Side-chain requirements of a nanobody against a Vibrio integrase

A binder to this site on a site-specific integrase from Vibrio must cover scattered hydrophobic groups while satisfying the polar ones between them. Leucine, valine and tyrosine lie among threonines, glutamines and acidic residues, mostly on helices, and burying a polar group without a partner can cancel what hydrophobic packing gains. All structures and binding outcomes described here are computational predictions, untested by experiment.

The target, possibly one domain of the protein, has the sequence: MTLLRQQLIDEMAVRRFSPKTHASYLRWVKELSTTYDLSPDLLTDQQISVYLRTLTTERSLSSSTCAQALNAILFFYRAVLNREF

The starting design, a nanobody of 125 residues, is: QVQLQESGGGLVQAGGSLRLSCAASGRTESIAAMGWFRQAPGKEREFVATINSVGTKTYYTDSVKGRFTISRDNAKNTVYLQMNSLKPDDTAVYYCAAAIFPRRTYRYPEDYNYWGQGTQVTVSS

Computed backbone of the complex, before any changes:
Amino acid sequence: MTLLRQQLIDEMAVRRFSPKTHASYLRWVKELSTTYDLSPDLLTDQQISVYLRTLTTERSLSSSTCAQALNAILFFYRAVLNREF
Amino acid sequence: QVQLQESGGGLVQAGGSLRLSCAASGRTESIAAMGWFRQAPGKEREFVATINSVGTKTYYTDSVKGRFTISRDNAKNTVYLQMNSLKPDDTAVYYCAAAIFPRRTYRYPEDYNYWGQGTQVTVSS
């Protein structure tokens, strides 16, 4: 996680994301990893999909909060792992 | 939709060994964990062991620690339970189960979404 976390920080820094966005994206990627107890590079597309679905179906998070999670996770996979899902 | 098929049960003398297999098919990439439960006559189904999707984290009920080993072959979507030093108290129907949703422990039947039909293990004294 440490290498991937630093890579995420670097990609956000290059794009001049606000400090609030930095904190939010780091938190969502850590949340995803902690939920499965796996480094996020080991998750399947289907596992990521299940996680995103549980934010509404089990945790009843608002649509804006779920959009924040989706944006953070999409950015991480595209910018850090060069992966789309 | 996930389908689970157990195999490897049978009759064995106390002190013997068996290896159970559970082959998963269908939409297996969404599986977060797989586990083994067992049910002896007149008893409730009890947790035996669980393994996460990549095989890096395992848990065992206390009565089987040191004797049973759960493992998986991800290329075959198959989970194994190697049962050594079997005792008559291990006699039960053994069920394979698959969890789709991530959970903290995977130790309760409610954590699992799909179940096999079970395989009988009988340990004679």
């Amino acid at each position: 996680m440490t290498l991937l976390r630093q890579q995420l920080i670097d990609e956000m820094a290059v794009r001049r994301f606000s400090p609030k966005t930095h904190a939010s994206y780091l938190r969502w990627v850590k949340e995803l990893s902690t939920t499965y107890d796996l480094s996020p590079d080991l998750l399947t597309d289907q596992q990521i999909s299940v996680y995103l679905r549980t934010l509404t179906t089990e945790r009843s998070l608002s649509s804006s909060t779920c959009a924040q999670a989706l944006n953070a996770i999409l950015f991480f996979y595209r910018a850090v792992l060069n992966r789309e899902f | 939709q996930v389908q689970l098929q157990e195999s490897g049960g049978g009759l064995v003398q106390a002190g013997g060994s068996l290896r159970l297999s559970c082959a998963a098919s269908g939409r297996t990439e969404s599986i977060a964990a797989m586990g083994w439960f067992r049910q002896a006559p007149g008893k409730e189904r009890e947790f035996v062991a669980t393994i996460n999707s990549v095989g890096t984290k395992t848990y065992y009920t206390d009565s089987v620690k040191g004797r049973f080993t759960i493992s998986r072959d991800n290329a075959k979507n198959t989970v194994y339970l190697q049962m050594n030093s079997l005792k008559p108290d291990d006699t039960a129907v053994y069920y394979c189960a698959a969890a789709i949703f991530p959970r903290r422990t995977y130790r309760y039947p409610e954590d699992y979404n799909y179940w096999g039909q079970g395989t009988q293990v009988t340990v004679s004294s």

Numbering is sequential along each chain and follows no antibody scheme. In the starting model, the nanobody's CDR1 loop meets target Thr44, Gln46, Gln47 and Tyr36. CDR2 meets Asp37, Leu38 and Gln47, while CDR3 reaches Thr35, Tyr36, Val50, Thr54 and Glu58. Each mutant is made from, and compared with, the current lead, initially the starting design. Changes are always to the nanobody.

(1) The first mutant has serine in place of Val54, tyrosine in place of Phe101 and asparagine in place of Arg103. Val54 in CDR2 packs against target Leu38; in CDR3, Phe101 rests on target Val50 and Thr54, and Arg103 forms a salt bridge with Glu58. This mutant is predicted to bind far more weakly than the current lead. It has no reliable pose, and the loss cannot be divided among the three changes.

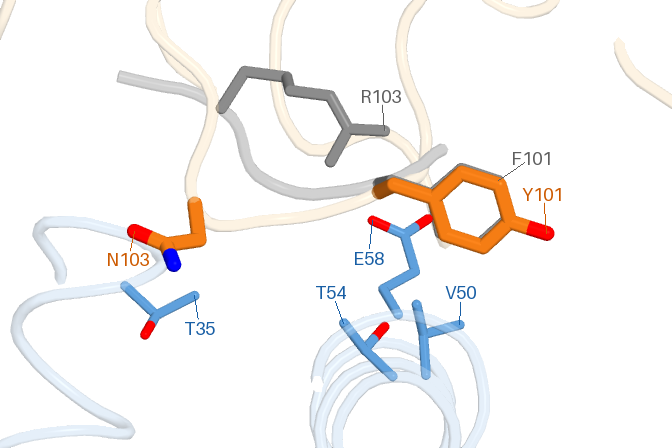
Tyrosine for Phe101 and asparagine for Arg103 beside target Thr35, Val50, Thr54 and Glu58, with old side chains gray, new ones orange and target residues blue. These views use one predicted model apiece and draw its polar contacts as dashes; the text goes by what most predictions agree on, which may be fewer bonds.

(2) Leucine stands in place of Ile31, whose CDR1 backbone hydrogen-bonds to target Gln47, and phenylalanine in place of Pro102, which packs from CDR3 on target Thr35 and Tyr36. Together they hurt predicted binding severely, leaving the placement uncertain. Removing the proline's constraint while adding a large ring may distort CDR3, though the leucine could also contribute.

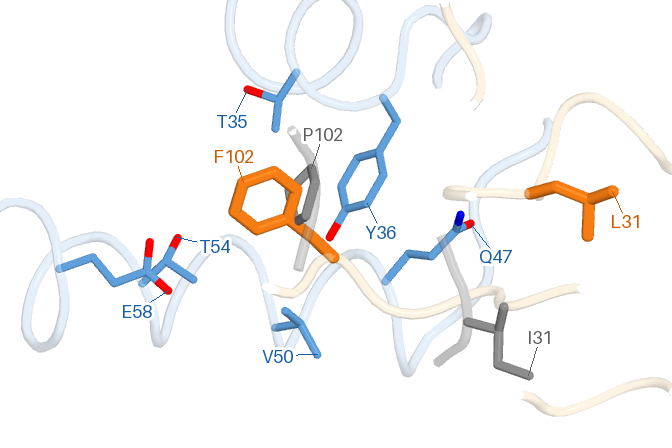
Phenylalanine for Pro102 and leucine for Ile31, with target Thr35, Tyr36, Gln47, Val50, Thr54 and Glu58.

(3) Threonine is put in place of Ile100, a CDR3 residue that only grazes target Val50. When introduced, it greatly impairs modelled binding, and no dependable complex emerges. So light a contact hardly explains this; the isoleucine may support the loop in a way that a smaller, more polar residue cannot.

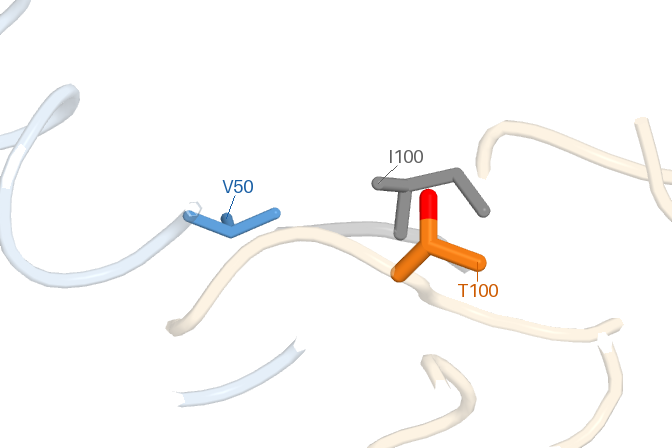
Threonine for Ile100, next to target Val50.

(4) Methionine in place of Phe101 sets a flexible chain where the ring meets target Val50 and Thr54. If this change is made, binding is likely to be much poorer. The model settles on no pose, which suggests that hydrophobicity alone is insufficient here and that shape also matters.

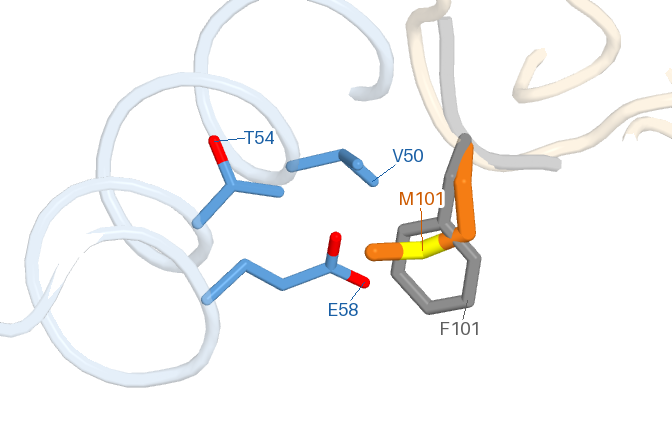
Methionine for Phe101, with target Val50, Thr54 and Glu58.

(5) Tryptophan goes in place of Ser30, which brushes target Gln46 and Gln47 from CDR1. The change makes predicted binding far weaker, and the nanobody cannot be placed with confidence. The indole is probably too large for a position so near the helix.

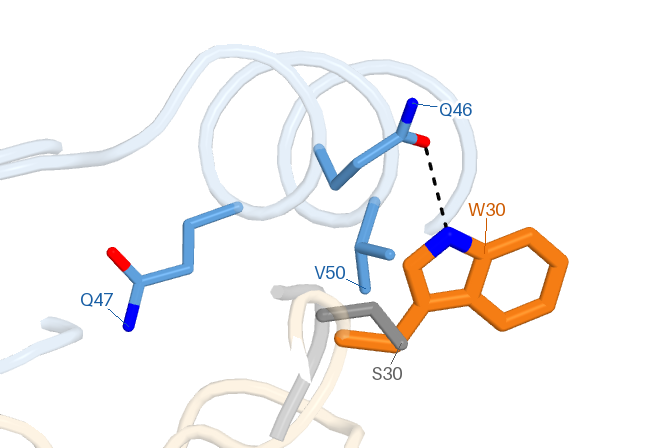
Tryptophan for Ser30, with target Gln46, Gln47 and Val50.

(6) Methionine in place of Phe101 is paired with tyrosine in place of Arg103, altering the residues that engage target Val50, Thr54 and Glu58. This mutant is expected to bind much more weakly than the current lead and has no credible pose. Methionine alone produces a similar result, so tyrosine offers no evident rescue and its own cost is unknown.

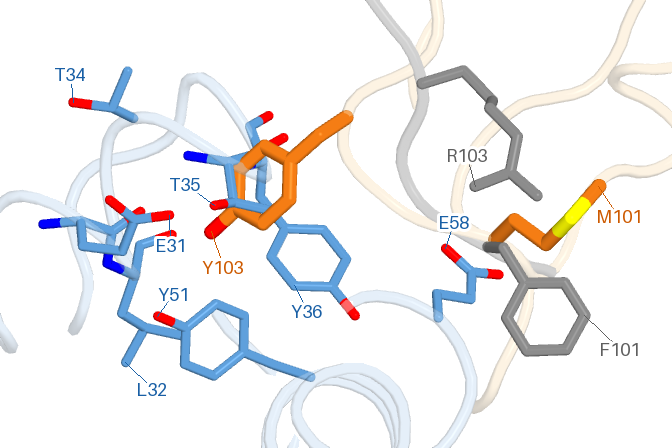
Methionine for Phe101 and tyrosine for Arg103, laid onto the earlier design's pose, with target Glu31, Leu32, Thr34, Thr35, Tyr36, Tyr51 and Glu58.

(7) Arginine in place of Ser30, at the edge of target Gln46 and Gln47, accompanies isoleucine in place of Phe101, which covers Val50 and Thr54. The pair hurts computed binding badly, and the orientation is unresolved. Arginine may crowd the helix, or isoleucine's branch near the backbone may suit CDR3 poorly.

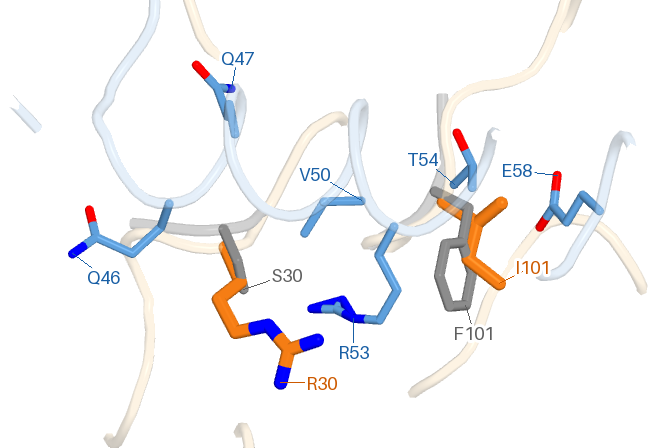
Isoleucine for Phe101 and arginine for Ser30, laid onto the earlier design's pose, with target Gln46, Gln47, Val50, Arg53, Thr54 and Glu58.

(8) This mutant has arginine in place of Lys57, the CDR2 residue that packs and pairs with target Asp37, and histidine in place of Phe101, over Val50 and Thr54. Once introduced, they sharply impair predicted binding, with no trustworthy pose. Arginine preserves the charge, so the polar histidine ring is the likelier cause, but neither is tested alone.

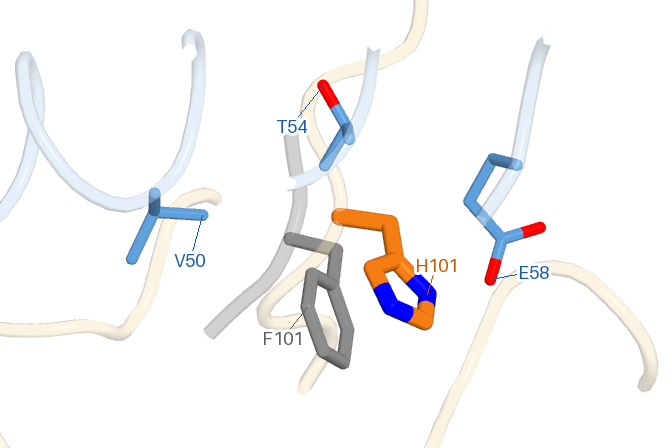
Histidine for Phe101, with target Val50, Thr54 and Glu58.

(9) Proline is put in place of Glu29, which packs on target Gln46 and makes a backbone hydrogen bond to Thr44, and aspartate in place of Asn52, which lightly touches target Leu38. With both made, binding is likely to be far poorer, and no firm arrangement is found. Proline restricts the CDR1 backbone and lacks an amide hydrogen, while aspartate brings charge near a leucine; either might be responsible.

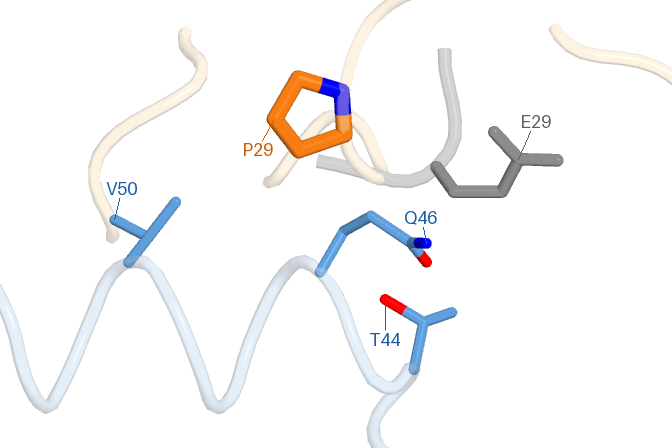
Proline for Glu29, laid onto the earlier design's pose, with target Thr44, Gln46 and Val50.

(10) Alanine in place of Ser30 removes the hydroxyl from a residue in slight contact with target Gln46 and Gln47. This makes predicted binding stronger, and the mutant becomes the current lead. Ala30 keeps both light contacts and also brushes target Val50. A methyl group plausibly fits close to the helix without the cost of stripping water from a hydroxyl.

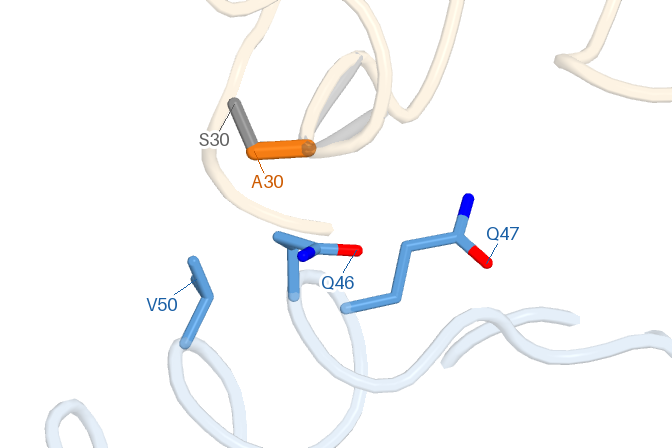
Alanine for Ser30, with target Gln46, Gln47 and Val50.

(11) The next mutant has serine in place of Phe101, the ring lying against target Val50 and Thr54. It is predicted to bind far more weakly than the current lead, and its position is undetermined. A small polar residue presumably leaves this largely nonpolar patch uncovered.

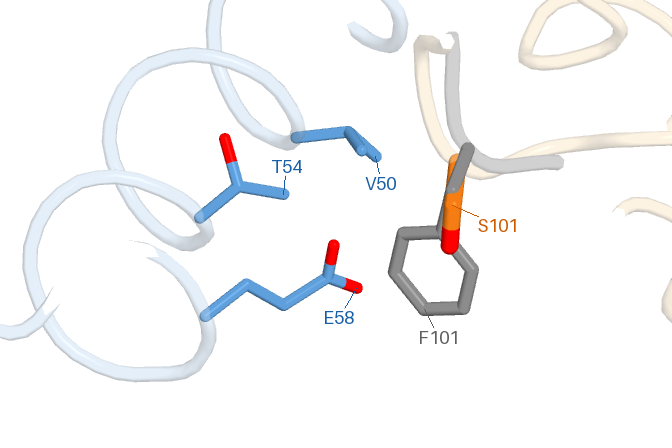
Serine for Phe101, with target Val50, Thr54 and Glu58.

(12) Here glutamine is in place of Glu29, leucine in place of Phe101 and serine in place of Tyr108. Glu29 engages target Thr44 and Gln46, Phe101 covers Val50 and Thr54, and Tyr108 in CDR3 has no persistent target contact. The combination helps predicted binding, and all three changes pass into the current lead. Gln29 packs on both Thr44 and Gln46 and makes backbone hydrogen bonds to each. Leu101 only skims Val50, Thr54 and Glu58, Ser108 makes no lasting contact, and the nanobody's Arg27 now lies near the like charge of target Arg53. Closer CDR1 contact may explain the gain, although no change is isolated. An aromatic ring at position 101 is evidently dispensable in this setting.

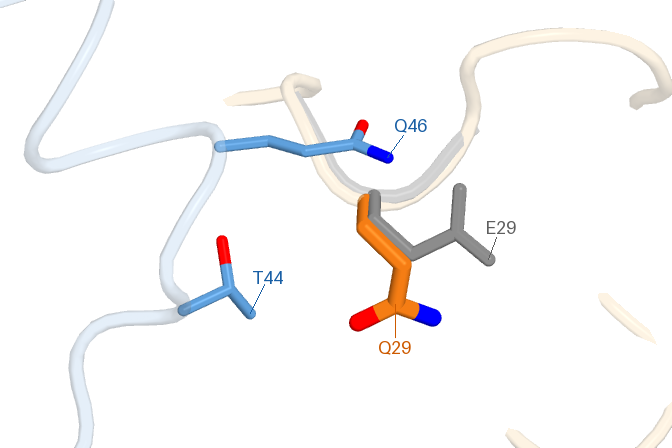
Glutamine for Glu29, with target Thr44 and Gln46.

(13) CDR1 receives leucine in place of Arg27, valine in place of Ala30 and threonine in place of Ile31. Arg27 is near target Arg53, and the backbones of Ala30 and Ile31 hydrogen-bond to target Gln46 and Gln47, respectively. Introduced together, the changes greatly impair modelled binding and leave no convincing pose. Any relief from charge repulsion may be outweighed by valine's bulk or by the loss of isoleucine.

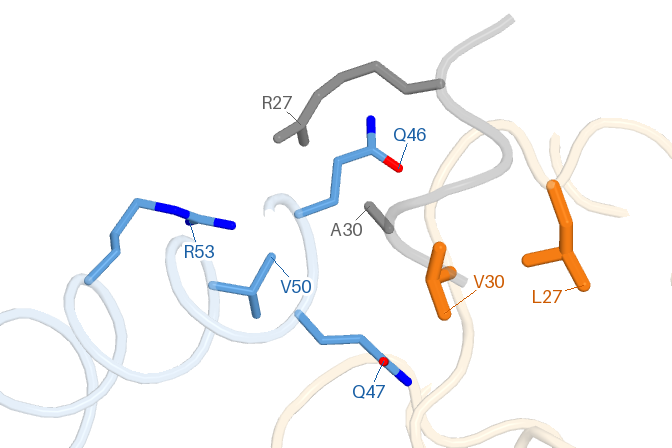
Valine for Ala30 and leucine for Arg27, with target Gln46, Gln47, Val50 and Arg53.

(14) Asparagine in place of Arg27 removes the positive charge close to target Arg53. If this change alone is made, binding is likely to be comparable, so the current lead is retained. Asn27 lightly touches target Gln46. The repulsion is apparently minor, perhaps because water screens it.

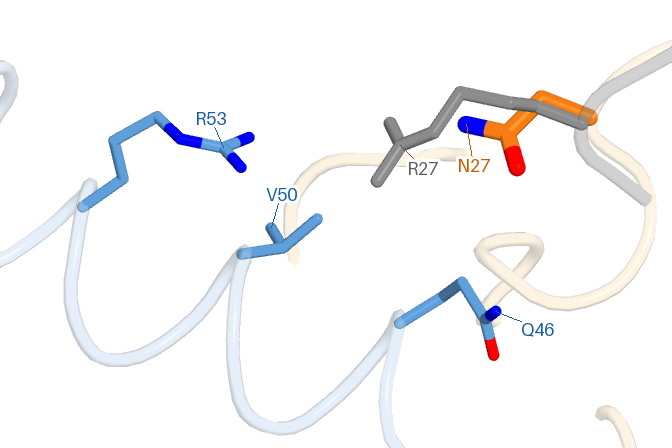
Asparagine for Arg27, with target Gln46, Val50 and Arg53.

(15) Asparagine in place of Arg27, near target Arg53, is now joined by aspartate in place of Asn113, a CDR3 residue without stable target contact. The pair makes predicted binding stronger, and both enter the current lead. Asn27 again grazes target Gln46 and the nanobody's Ala30 now packs on it, while the salt bridge between Arg103 and target Glu58 disappears. Comparison with the preceding mutant points to Asp113, at least alongside Asn27. It has no steady contact itself, so it may act through loop conformation or overall charge.

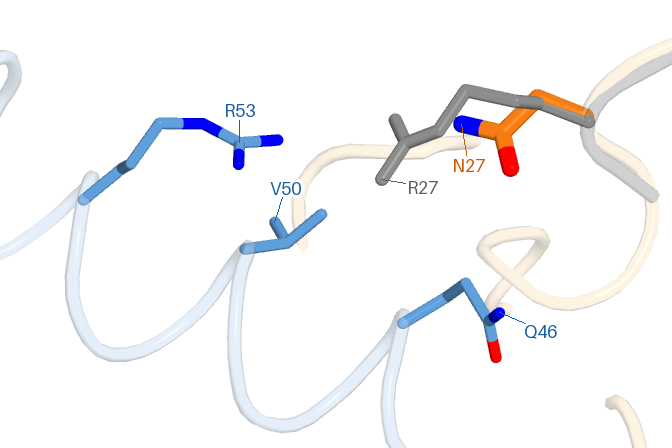
Asparagine for Arg27 in the double mutant, with target Gln46, Val50 and Arg53.

(16) Leucine stands in place of Val54, which packs against target Leu38. This mutant is predicted to bind more weakly than the current lead and is set aside. Leu54 keeps the Leu38 contact and also reaches target Leu42, so the contacts do not explain the decline. The longer side chain may displace CDR2 slightly.

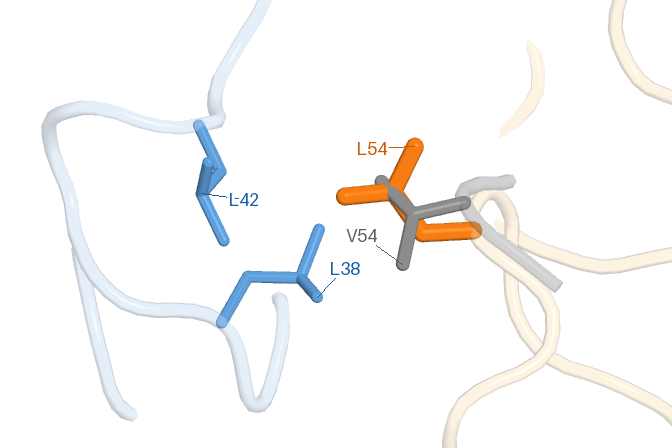
Leucine for Val54, with target Leu38 and Leu42.

(17) Leucine goes in place of Ser53, which hydrogen-bonds from CDR2 to target Gln47, and tyrosine in place of Arg103, now only just touching target Thr35. These changes hurt computed binding severely, and no reliable complex forms in the model. Leucine's side chain cannot hydrogen-bond to the glutamine, a plausible cause, although the tyrosine may share responsibility.

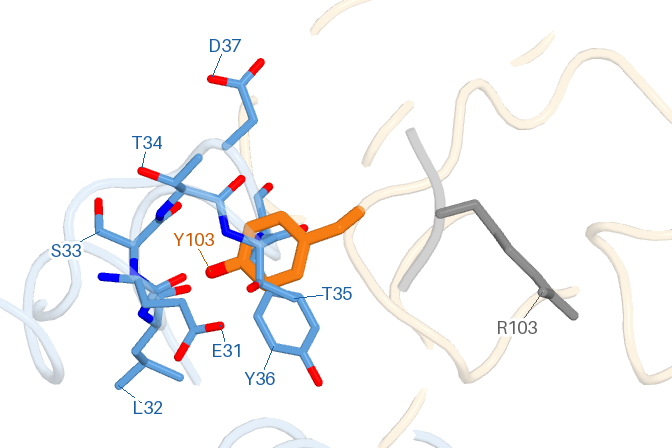
Tyrosine for Arg103, laid onto the earlier design's pose, with target Glu31, Leu32, Ser33, Thr34, Thr35, Tyr36 and Asp37.

(18) Serine is put in place of Ala30 and isoleucine in place of Ala32, two CDR1 residues that pack on target Gln46 and Tyr36, respectively. When introduced, they strongly impair predicted binding, and the pose becomes uncertain. Serine reverses an earlier gain but is compatible with the starting pose, so crowding of Tyr36 by isoleucine is the likelier reason for so large a loss.

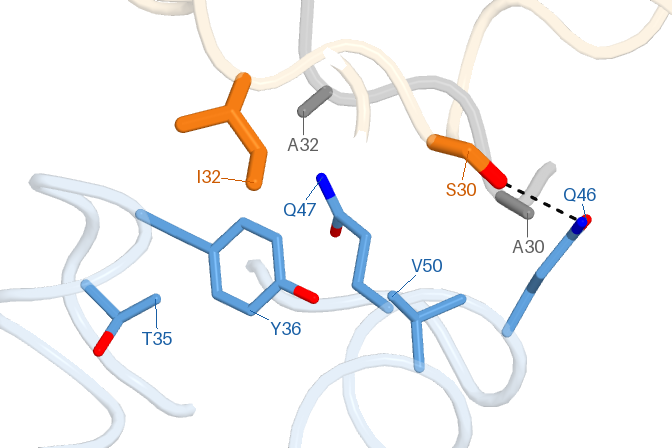
Serine for Ala30 and isoleucine for Ala32, with target Thr35, Tyr36, Gln46, Gln47 and Val50.

The best design overall is mutant 15, which carries Asn27, Gln29, Ala30, Leu101, Ser108 and Asp113. Its interface is confidently modelled, and it is predicted to bind far better than the starting design.

Its sequence is: QVQLQESGGGLVQAGGSLRLSCAASGNTQAIAAMGWFRQAPGKEREFVATINSVGTKTYYTDSVKGRFTISRDNAKNTVYLQMNSLKPDDTAVYYCAAAILPRRTYRSPEDYDYWGQGTQVTVSS

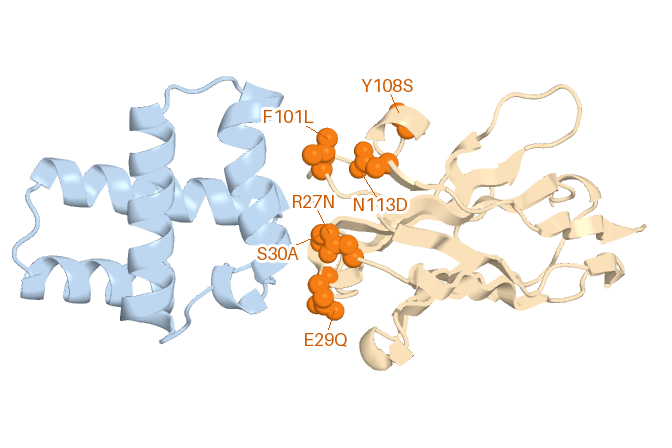
The whole final complex, with the target pale blue, the nanobody pale orange and the side chains that differ from the start as orange spheres.

Against this target, the predictions favor a close approach by CDR1 with small side chains at positions 30 and 32. The backbones of the nanobody's Gln29 and Ile31 hydrogen-bond to target Thr44 and Gln47, Gln29 and Ala30 pack on Gln46, and Ala32 rests on Tyr36. In CDR2, the favored design offers a small hydrogen-bonding residue, Ser53, to target Gln47, a compact hydrophobe, Val54, to Leu38, and a positive charge, Lys57, to Asp37. In CDR3, Ile100 packs on target Val50 and Pro102 on Thr35 and Tyr36. Position 101 accepts phenylalanine or, with accompanying changes, leucine. The salt bridge to target Glu58 appears dispensable, whereas Asp113 seems to help from outside the interface.

The single changes argue against a large ring at position 30, leucine at 54, threonine at 100, and methionine or serine at 101. Combined changes suggest, less certainly, avoiding bulk at 32 and keeping both the hydroxyl at 53 and the proline at 102. On the whole, the predictions favor a snug fit that preserves the hydrogen bonds to the target over larger side chains that merely reach further.